Student: Which surface of the target does this nanobody cover? The target is a putative restriction endonuclease domain-containing protein from a candidate division KSB1 bacterium.

Target sequence: MAPDLAIEILSPSASFDKVMEKVEEYLPAGVKIVWLIISSTREVLACKPEGKHSVRDVLTAPELLPGFALPVQDIFAGVEAAPVSQ

Starting binder: EVQLVESGGGLVQPGGSLRLSCAASDYTDSILYMGWYRQAPGKGREFVAAIYRSGRARYADSVKGRFTISRDNSKNTVYLQMNSLRAEDTAVYYCAALRLSKFLRVYWGQGTQVTVSS

Computed backbone of the complex, before any changes:
Amino acid sequence: MAPDLAIEILSPSASFDKVMEKVEEYLPAGVKIVWLIISSTREVLACKPEGKHSVRDVLTAPELLPGFALPVQDIFAGVEAAPVSQ
Amino acid sequence: EVQLVESGGGLVQPGGSLRLSCAASDYTDSILYMGWYRQAPGKGREFVAAIYRSGRARYADSVKGRFTISRDNSKNTVYLQMNSLRAEDTAVYYCAALRLSKFLRVYWGQGTQVTVSS
């Protein structure tokens, strides 16, 4: 059973072409959306069977979660390791 | 796999309060988002409130000022404090979590009934 949404991370050392090959494998396999997280520009490329769209402000996924809204900056804030509190 | 267990629902009079809890079975720093959705009979599932890993909270306009979402990271538990309840708040309340991994998965709880009636 294919996941509803897949996430791929494009690090500065990763090959864009190789990551896009994965994305193009997911969609025919039944994945509804691929979010490609682009660390260098801090944006997300939302990839669907009908096309790809860059998202800089707020991610939505009405196909999965009506009313869901995830600010893109919160994705990147969550990847930073928090040191000792306070 | 993350399992979500809701508790705290019940029957309450208008103007009353309830506190919902959602405990995640497996703690992990990979949970980006935990939140509450509700579904009234004959309607679709509607966003209520969410708390992000950063600690930021968001609320639907219909519940702002009445509901407060909070998180206890040491217990992997999210709470929804519902005050000044109204009849239109009657619904099954579902906890949801989004886990960041190689695949994004939406995990849902089984739901807890909240009924606001005179």
């Amino acid at each position: 059973m294919a996941p509803d949404l897949a996430i791929e991370i494009l690090s500065p050392s990763a090959s864009f072409d190789k990551v896009m090959e994965k994305v193009e494998e997911y969609l025919p396999a039944g994945v509804k959306i691929v979010w490609l997280i682009i660390s260098s520009t801090r944006e997300v490329l939302a990839c669907k069977p009908e096309g790809k769209h860059s998202v800089r402000d707020v991610l939505t996924a009405p196909e999965l979660l009506p009313g869901f809204a995830l600010p893109v900056q919160d994705i990147f804030a969550g990847v930073e390791a928090a040191p000792v509190s306070q | 796999e993350v399992q979500l267990v809701e508790s705290g629902g019940g029957l309450v009079q208008p103007g009353g309060s309830l506190r919902l809890s959602c405990a995640a079975s497996d703690y992990t720093d990979s949970i980006l988002y935990m939140g509450w959705y509700r579904q009234a009979p004959g309607k679709g599932r509607e966003f209520v409130a969410a708390i992000y890993r950063s600690g930021r909270a968001r609320y639907a306009d219909s519940v702002k000022g009445r509901f407060t979402i909070s998180r206890d990271n040491s217990k992997n538990t999210v709470y929804l404090q519902m005050n000044s309840l109204r009849a239109e708040d009657t619904a099954v309340y579902y906890c949801a979590a989004l886990r960041l991994s190689k695949f994004l998965r939406v995990y849902w709880g089984q739901g807890t009934q909240v009924t606001v009636s005179s």

Tutor: It covers a largely hydrophobic patch. Numbering each chain sequentially, without an antibody scheme, the binder's CDR3 lies along the target strand carrying Leu5 and Ile7, beside Trp35. CDR1, CDR2 and some framework residues meet the target loop from Leu65 to Pro71. All structures and binding effects here are computed, not measured.

Student: If we make Phe103Ala/Val106Asp in the binder's CDR3, do we lose affinity?

Tutor: No, predicted affinity is kept, though the starting design remains the incumbent, our best so far. Phe103 lies against target Pro3 and Ala6, and Val106 against Leu65. The variant cannot be placed with confidence, so the tie is uncertain and contacts don't explain it.

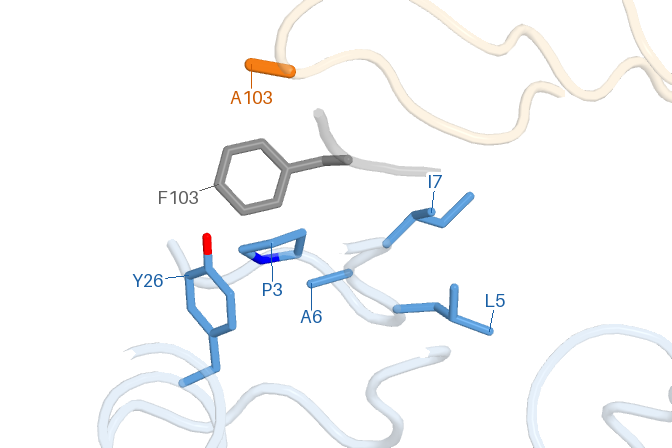
Phe103Ala, laid onto the earlier pose near target Pro3 and Ala6, with the old side chain gray, the new one orange and target residues blue. These views use one predicted model apiece and draw its polar contacts as dashes; a bond that most other predictions lack is treated as absent in the text.

Student: Is the binder worse than the incumbent after Arg53Ser/Leu100Phe?

Tutor: No, it is predicted to bind about the same, so the incumbent stays. In CDR2, serine gives up Arg53's hydrogen bond to the backbone of target Gly78. In CDR3, Phe100 keeps leucine's contact with target Ile7 and also reaches Ile37. Loss and gain may cancel.

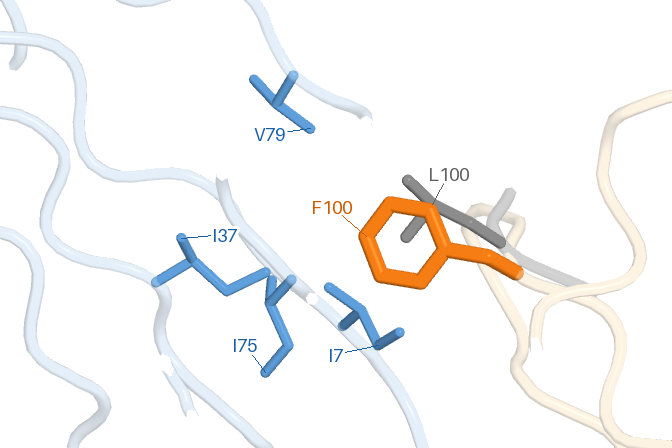
Leu100Phe with target Ile7 and Ile37.

Student: Is the interaction likely to be reinforced by Arg56Met/Leu98Glu?

Tutor: No, it is predicted to be undermined, and we discard the variant. Arg56 in CDR2 forms a salt bridge with target Asp74, while Leu98 in CDR3 rests on target Leu65 and Phe68. No reliable pose emerges, but methionine cannot make that bridge, and glutamate probably suits those oily neighbours poorly.

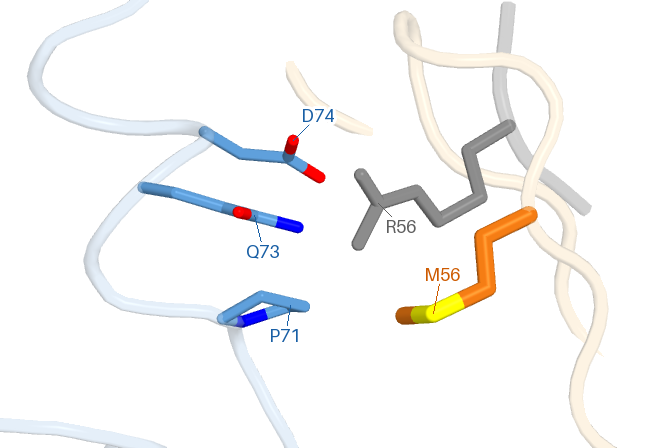
Arg56Met with target Pro71, Gln73 and Asp74.

Student: Is Lys102Ser/Arg105Ser likely to make the binder stickier?

Tutor: Yes, it is predicted to be stickier and becomes the incumbent. In CDR3, Ser102 keeps lysine's backbone hydrogen bond with target Ile7. Where Arg105 had no stable contact, serine touches target Leu5 and Ile7 and bonds to Ile7's backbone. Framework Tyr37 also gains a bond to target Pro66, though some packing elsewhere is lost. Smaller side chains may let the loop settle against the strand.

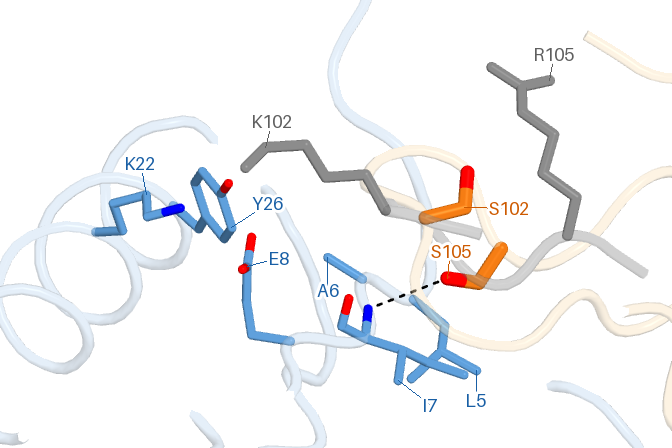
Lys102Ser/Arg105Ser with target Leu5, Ala6, Ile7 and Glu8.

Student: I only have budget for variants that improve binding. Does Tyr33Trp/Leu98Lys qualify?

Tutor: It doesn't; predicted binding drops sharply. Tyr33 in CDR1 and Leu98 both press on target Phe68, and Leu98 also on Trp35. The variant has no trustworthy pose. Tryptophan may crowd the site, or lysine may bring an unpaired charge among aromatic rings.

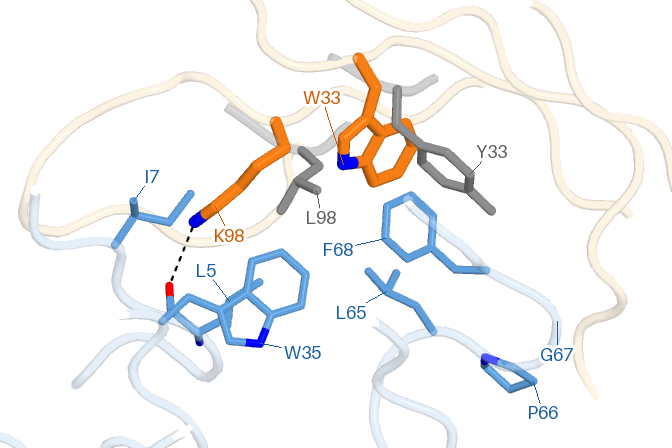
Tyr33Trp/Leu98Lys with target Trp35, Leu65 and Phe68.

Student: Does Ser101Ala/Val106Ile sacrifice binding strength?

Tutor: No, computed strength improves, and we carry both forward. Ala101 touches target Ile9 as serine did. Ile106 keeps valine's contacts with target Leu5 and Leu65 and adds Leu64, so its extra carbon plausibly fills space among the leucines. The binder's Ser105 also gains a bond to target Leu5's backbone.

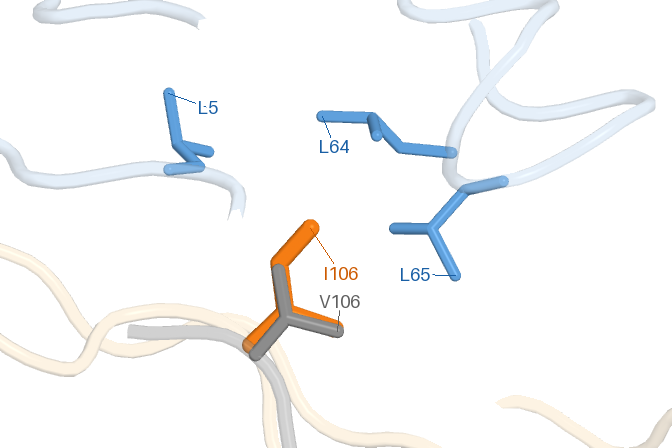
Val106Ile with target Leu5, Leu64 and Leu65.

Student: Do we lose affinity with Arg58Asp/Leu104Gly?

Tutor: No, the prediction is a gain, making this the incumbent. In CDR2, Asp58 drops arginine's bond to target Gly67. Leu104 touched target Pro3, whereas glycine bonds backbone to backbone with Ile7, as the binder's Ser102 stops doing so. Glycine's flexibility may help the loop fit the strand, though neither mutation is tested alone.

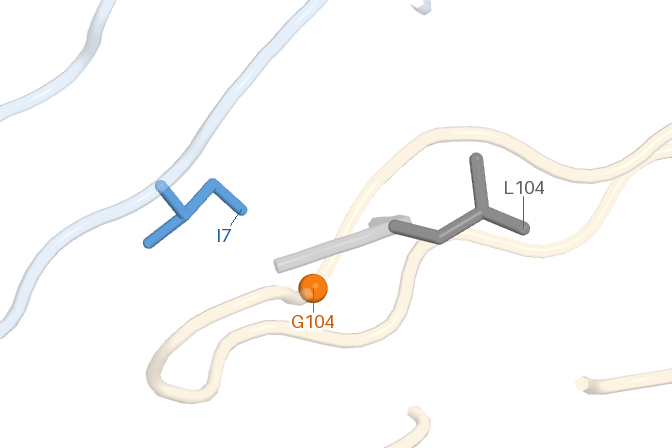
Leu104Gly with target Ile7, the old binder laid onto the new pose.

Student: Is Tyr33His/Ala101Pro a worse binder than the incumbent?

Tutor: Yes, far worse in the prediction, so we leave it. Tyr33 spans target Leu65 and Phe68, but the smaller, more polar histidine keeps only Phe68. Pro101 settles against target Ile9, which alanine merely grazes. Despite some gains elsewhere, the binder's Tyr37 lets go of target Pro66, suggesting a looser grip on that loop.

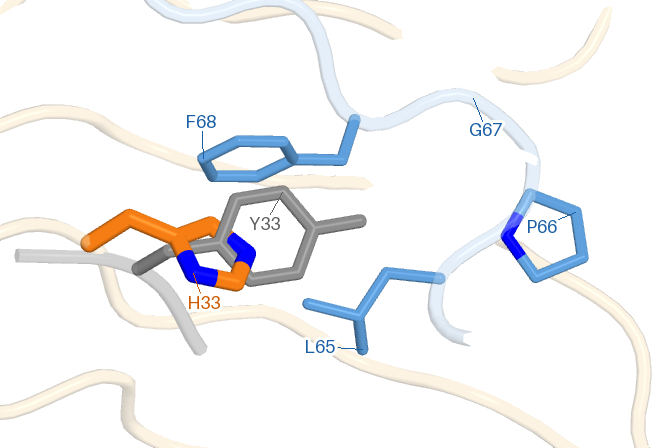
Tyr33His with target Leu65, Pro66 and Phe68.

Student: Would Leu32Tyr/Phe103Gly/Ser105Asp reinforce the interaction?

Tutor: Yes, it is predicted to, and this becomes the incumbent. In CDR1, Leu32 only brushes target Leu70; tyrosine lies against Leu70 and Ile75 and bonds to Ile75's backbone. Gly103 keeps phenylalanine's backbone bond with target Ile7, while Asp105 loses serine's bond to Leu5. Tyrosine, with both a ring and a hydroxyl, is the likeliest contributor, but that is inference.

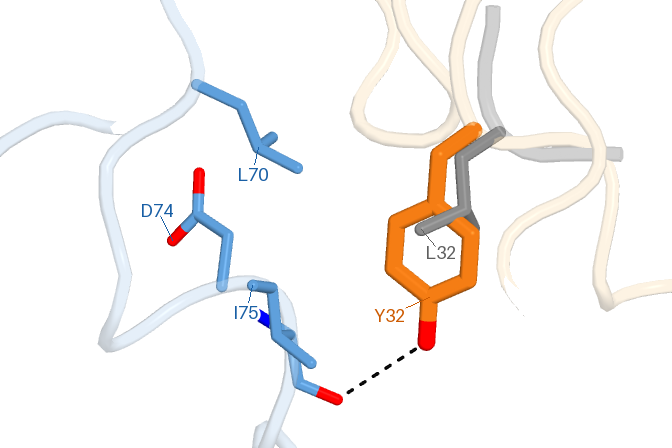
Leu32Tyr with target Leu70, Asp74 and Ile75.

Student: Should Tyr32Ile/Ala101Glu make the binder stickier?

Tutor: No, predicted binding is unchanged, and the incumbent stands. Ile32 trades tyrosine's contacts with target Leu70 and Ile75, hydrogen bond included, for Phe68. Glu101, like alanine, hardly meets target Ile7 or Ile9. The contacts don't clearly explain the tie, which cautions against calling Tyr32 essential.

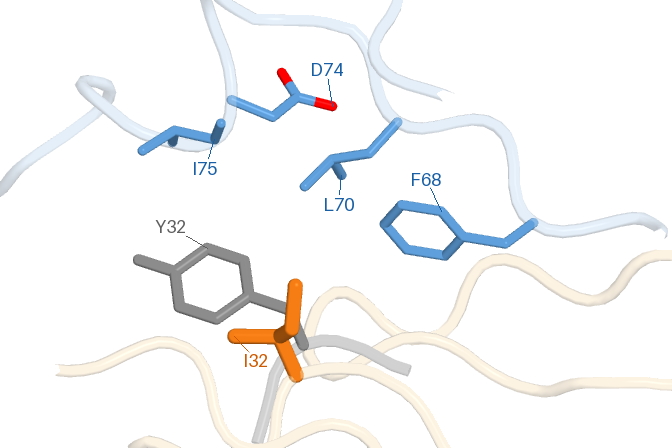
Tyr32Ile with target Phe68, Leu70 and Ile75.

Student: Does Tyr32Leu/Tyr52Trp/Ile106Leu earn a place in my budget?

Tutor: It doesn't; computed binding falls a long way. Leu32 keeps target Leu70 but loses Ile75. In CDR2, Trp52 still covers target Phe68 through Leu70 but lacks tyrosine's bond to Ala69's backbone. Leu106 misses target Leu64. The binder's Tyr37 and Arg56 also lose their bonds to that loop, so small misfits may add up despite new CDR3 contacts.

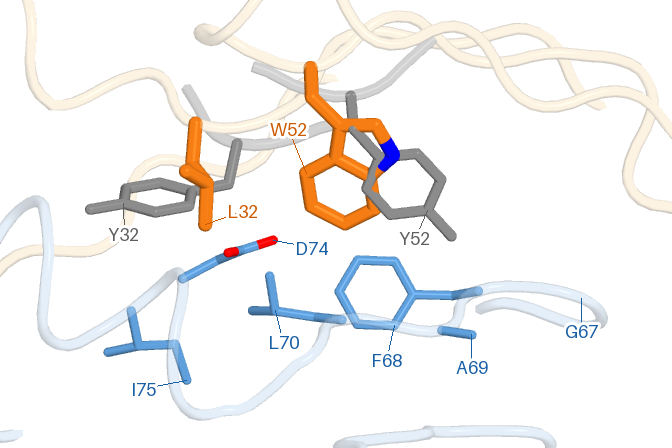
Tyr32Leu/Tyr52Trp with target Phe68, Ala69, Leu70 and Ile75.

Student: Is binding strength sacrificed by Leu98Pro/Ser102Thr?

Tutor: Yes, predicted strength falls, so neither is kept. Thr102 preserves the bond serine now makes to target Ile9's backbone. Pro98 keeps target Phe68 but exchanges leucine's Trp35 contact for Leu65. Proline's short reach and rigid backbone make it the likelier cause.

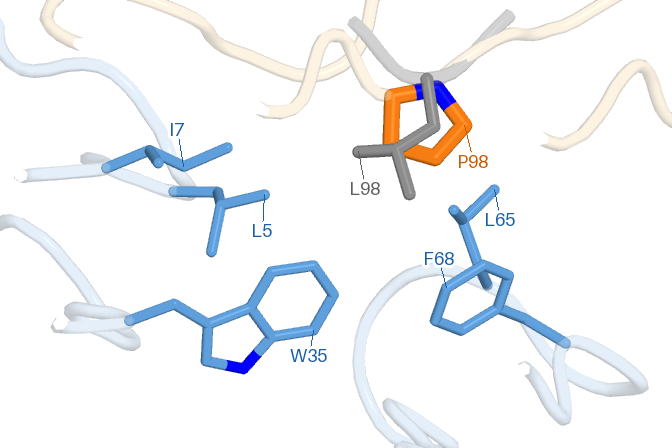
Leu98Pro with target Trp35, Leu65 and Phe68.

Student: If we make Leu100Ile/Asp105Ser, does affinity fall?

Tutor: No, modelled affinity rises, and this is the new incumbent. Ile100 adds target Ile7 to leucine's contacts with Ile37 and Ile75. Asp105 only skims the target, whereas serine restores the bond to Leu5's backbone. The binder's Gly104 also regains its bond with target Ile7. Together they appear to seat CDR3 more snugly.

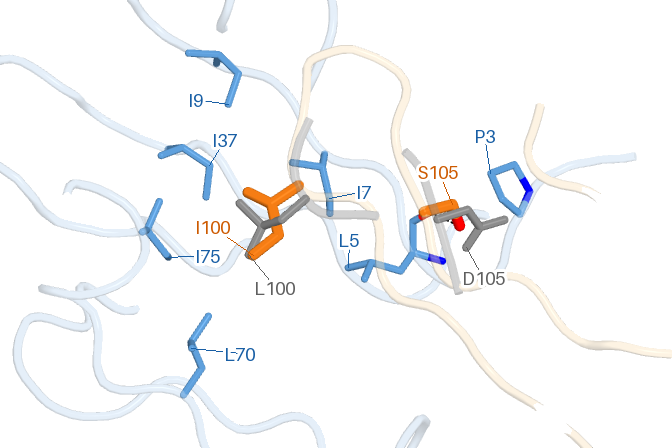
Leu100Ile/Asp105Ser with target Leu5, Ile7, Ile37 and Ile75.

Student: Does Arg56Val/Ile100Phe/Ala101Ile leave us with a worse binder?

Tutor: Yes, it is predicted to bind worse, and we keep the incumbent. Val56 loses the bond arginine now makes to target Ala69's backbone. Phe100 retains isoleucine's partners and adds target Trp35, Leu59 and Leu70, while Ile101 stays as marginal as alanine. Phenylalanine came in a tie earlier, so losing Arg56 may matter more here.

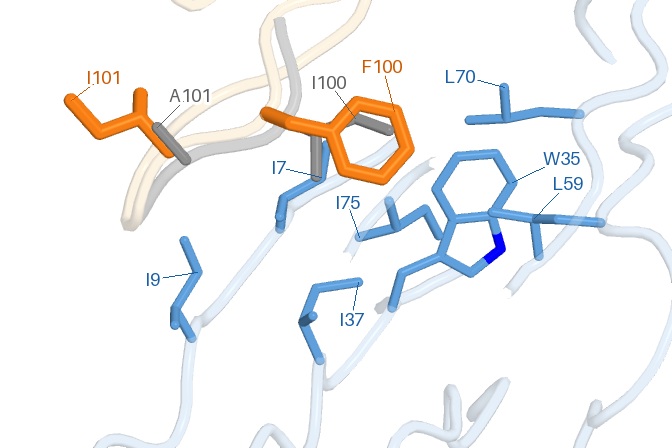
Ile100Phe/Ala101Ile with target Ile7, Ile9, Trp35, Ile37 and Ile75.

Student: Is the interaction likely to be reinforced by Ser105Asp/Ile106Pro?

Tutor: No, it is predicted to be badly undermined. Asp105 bonds to the backbone of target Leu5, as serine does, and of Asp4, but sits near Asp4's like charge. Pro106 keeps only Leu65 of the target leucines, and the binder's Ser102 and Gly104 lose their strand bonds. An earlier incumbent tolerated Asp105, so I suspect the proline.

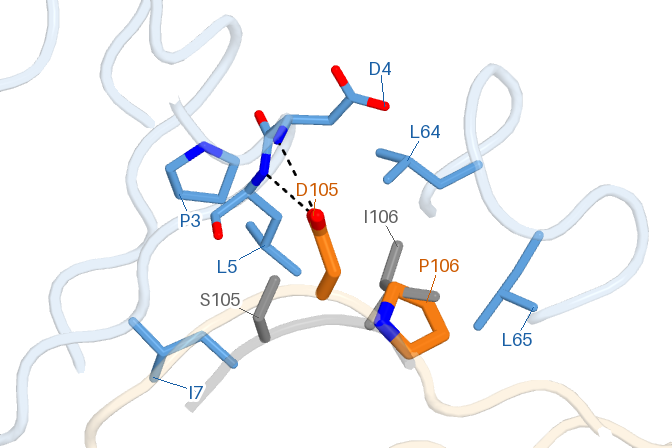
Ser105Asp/Ile106Pro with target Asp4, Leu5, Leu64 and Leu65.

Student: Is Ala101Gly/Ile106Arg likely to add stickiness?

Tutor: No, it is predicted to be far less sticky, and we drop it. Ala101 makes little contact, while Ile106 nestles among target Leu5, Leu64 and Leu65. Without a dependable pose I can only infer that arginine fits that site poorly, or that glycine loosens the loop.

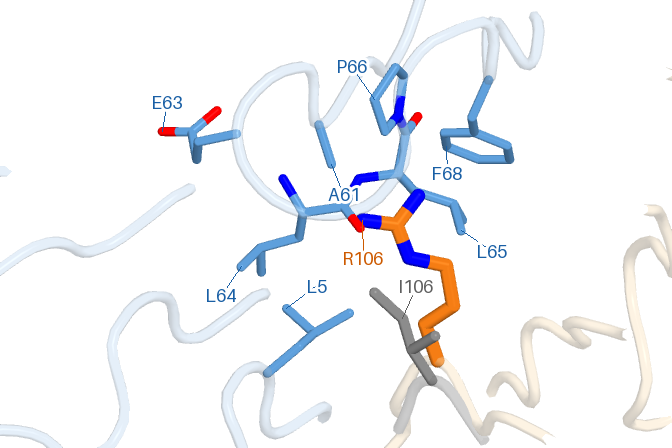
Ile106Arg, laid onto the earlier pose near target Leu5, Leu64 and Leu65.

Student: On my budget, does Tyr52Val/Gly104Leu qualify?

Tutor: It doesn't; predicted binding goes down steeply. Val52 abandons tyrosine's packing on target Phe68 through Leu70 and its bond to Ala69, just grazing Gly67. Leu104 swaps glycine's backbone bond for packing on target Ile7, Trp35, Leu70 and Ile75, and the whole binder shifts. Earlier incumbents carried Leu104, so the missing tyrosine may be the larger problem.

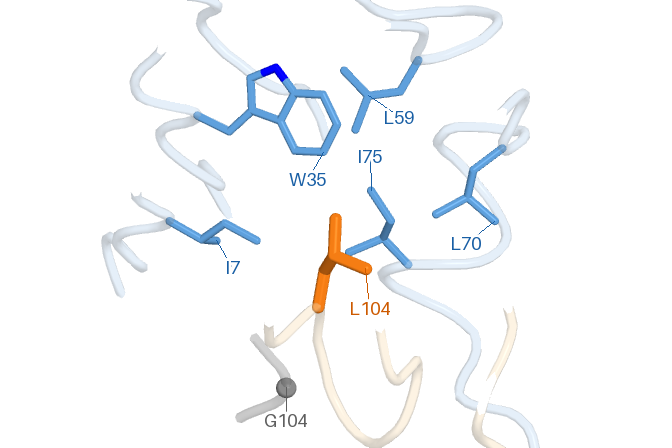
Gly104Leu with target Ile7, Trp35, Leu70 and Ile75, the old binder laid onto the new pose.

Student: Does Tyr33Ile/Ser105Pro cost binding strength?

Tutor: Yes, a great deal in the prediction, so it is set aside. Ile33 keeps target Phe68 but trades tyrosine's Leu65 contact for Leu70. Pro105 touches target Leu5 and Ile7 without serine's hydrogen bond, having neither a hydroxyl nor a backbone NH. The binder's Ile100 also loses target Ile37 and Ile75, suggesting that CDR3 is unseated.

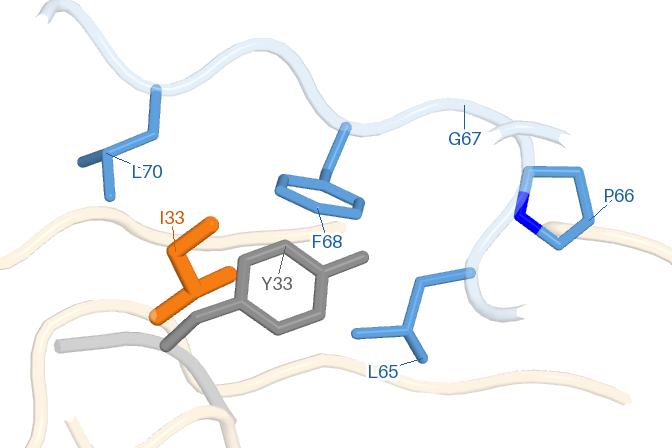
Tyr33Ile with target Leu65, Phe68 and Leu70.

Student: If we make Arg56Glu/Ile100Leu/Gly104Ser, do we lose affinity?

Tutor: Yes, computed affinity falls, and the incumbent holds. Glu56 loses arginine's bond to target Ala69. Leu100 keeps target Ile37 and Ile75 but exchanges Ile7 for Trp35, while Ser104 preserves glycine's backbone bond with Ile7. The first two mutations look more responsible, though they can't be separated.

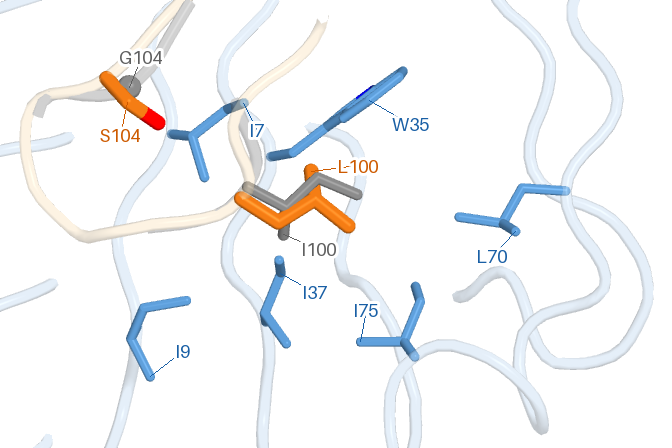
Ile100Leu/Gly104Ser with target Ile7, Trp35, Ile37 and Ile75.

Student: Which design is best overall?

Tutor: The incumbent established by Leu100Ile/Asp105Ser. It has a confidently modelled interface and is predicted to bind far better than the start.

Its sequence: EVQLVESGGGLVQPGGSLRLSCAASDYTDSIYYMGWYRQAPGKGREFVAAIYRSGRADYADSVKGRFTISRDNSKNTVYLQMNSLRAEDTAVYYCAALRIASGGSIYWGQGTQVTVSS

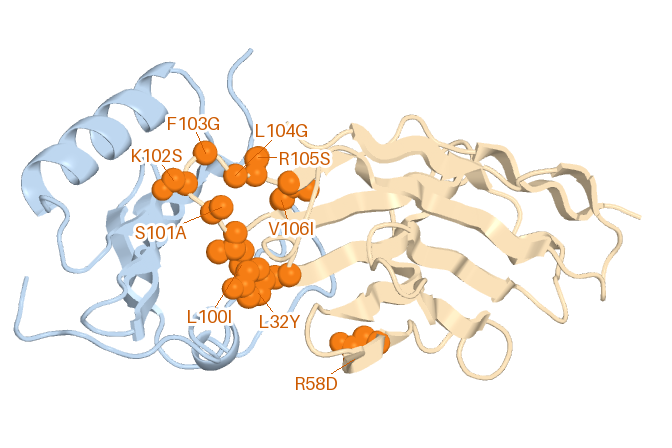
The final complex, with the target pale blue, the binder pale orange and side chains that differ from the start as orange spheres.

Student: So what does this target want from a binder?

Tutor: The predictions favor hydrophobic packing combined with hydrogen bonds to the target's backbone. Along the target strand from Leu5 to Ile9, they favor small binder residues: Ser102, Gly103, Gly104 and Ser105. On either side, they favor aliphatic side chains: Leu98 on target Trp35 and Phe68, Ile100 among target Ile7, Ile37 and Ile75, and Ile106 among the target's leucines.

The target loop from Leu65 to Leu70 is best served by binder Tyr33 and Tyr52, supported by framework Tyr37, Phe47 and Trp108, with Arg56 bonding to target Ala69. Binder Tyr32 adds a grip on target Ile75, though a variant with isoleucine there ties.

Since mutations always come in groups, single effects remain inferences. Still, the predictions argue against charge at binder position 98, arginine at 106, proline within this stretch of CDR3, and replacing Tyr33, Tyr52 or Arg56.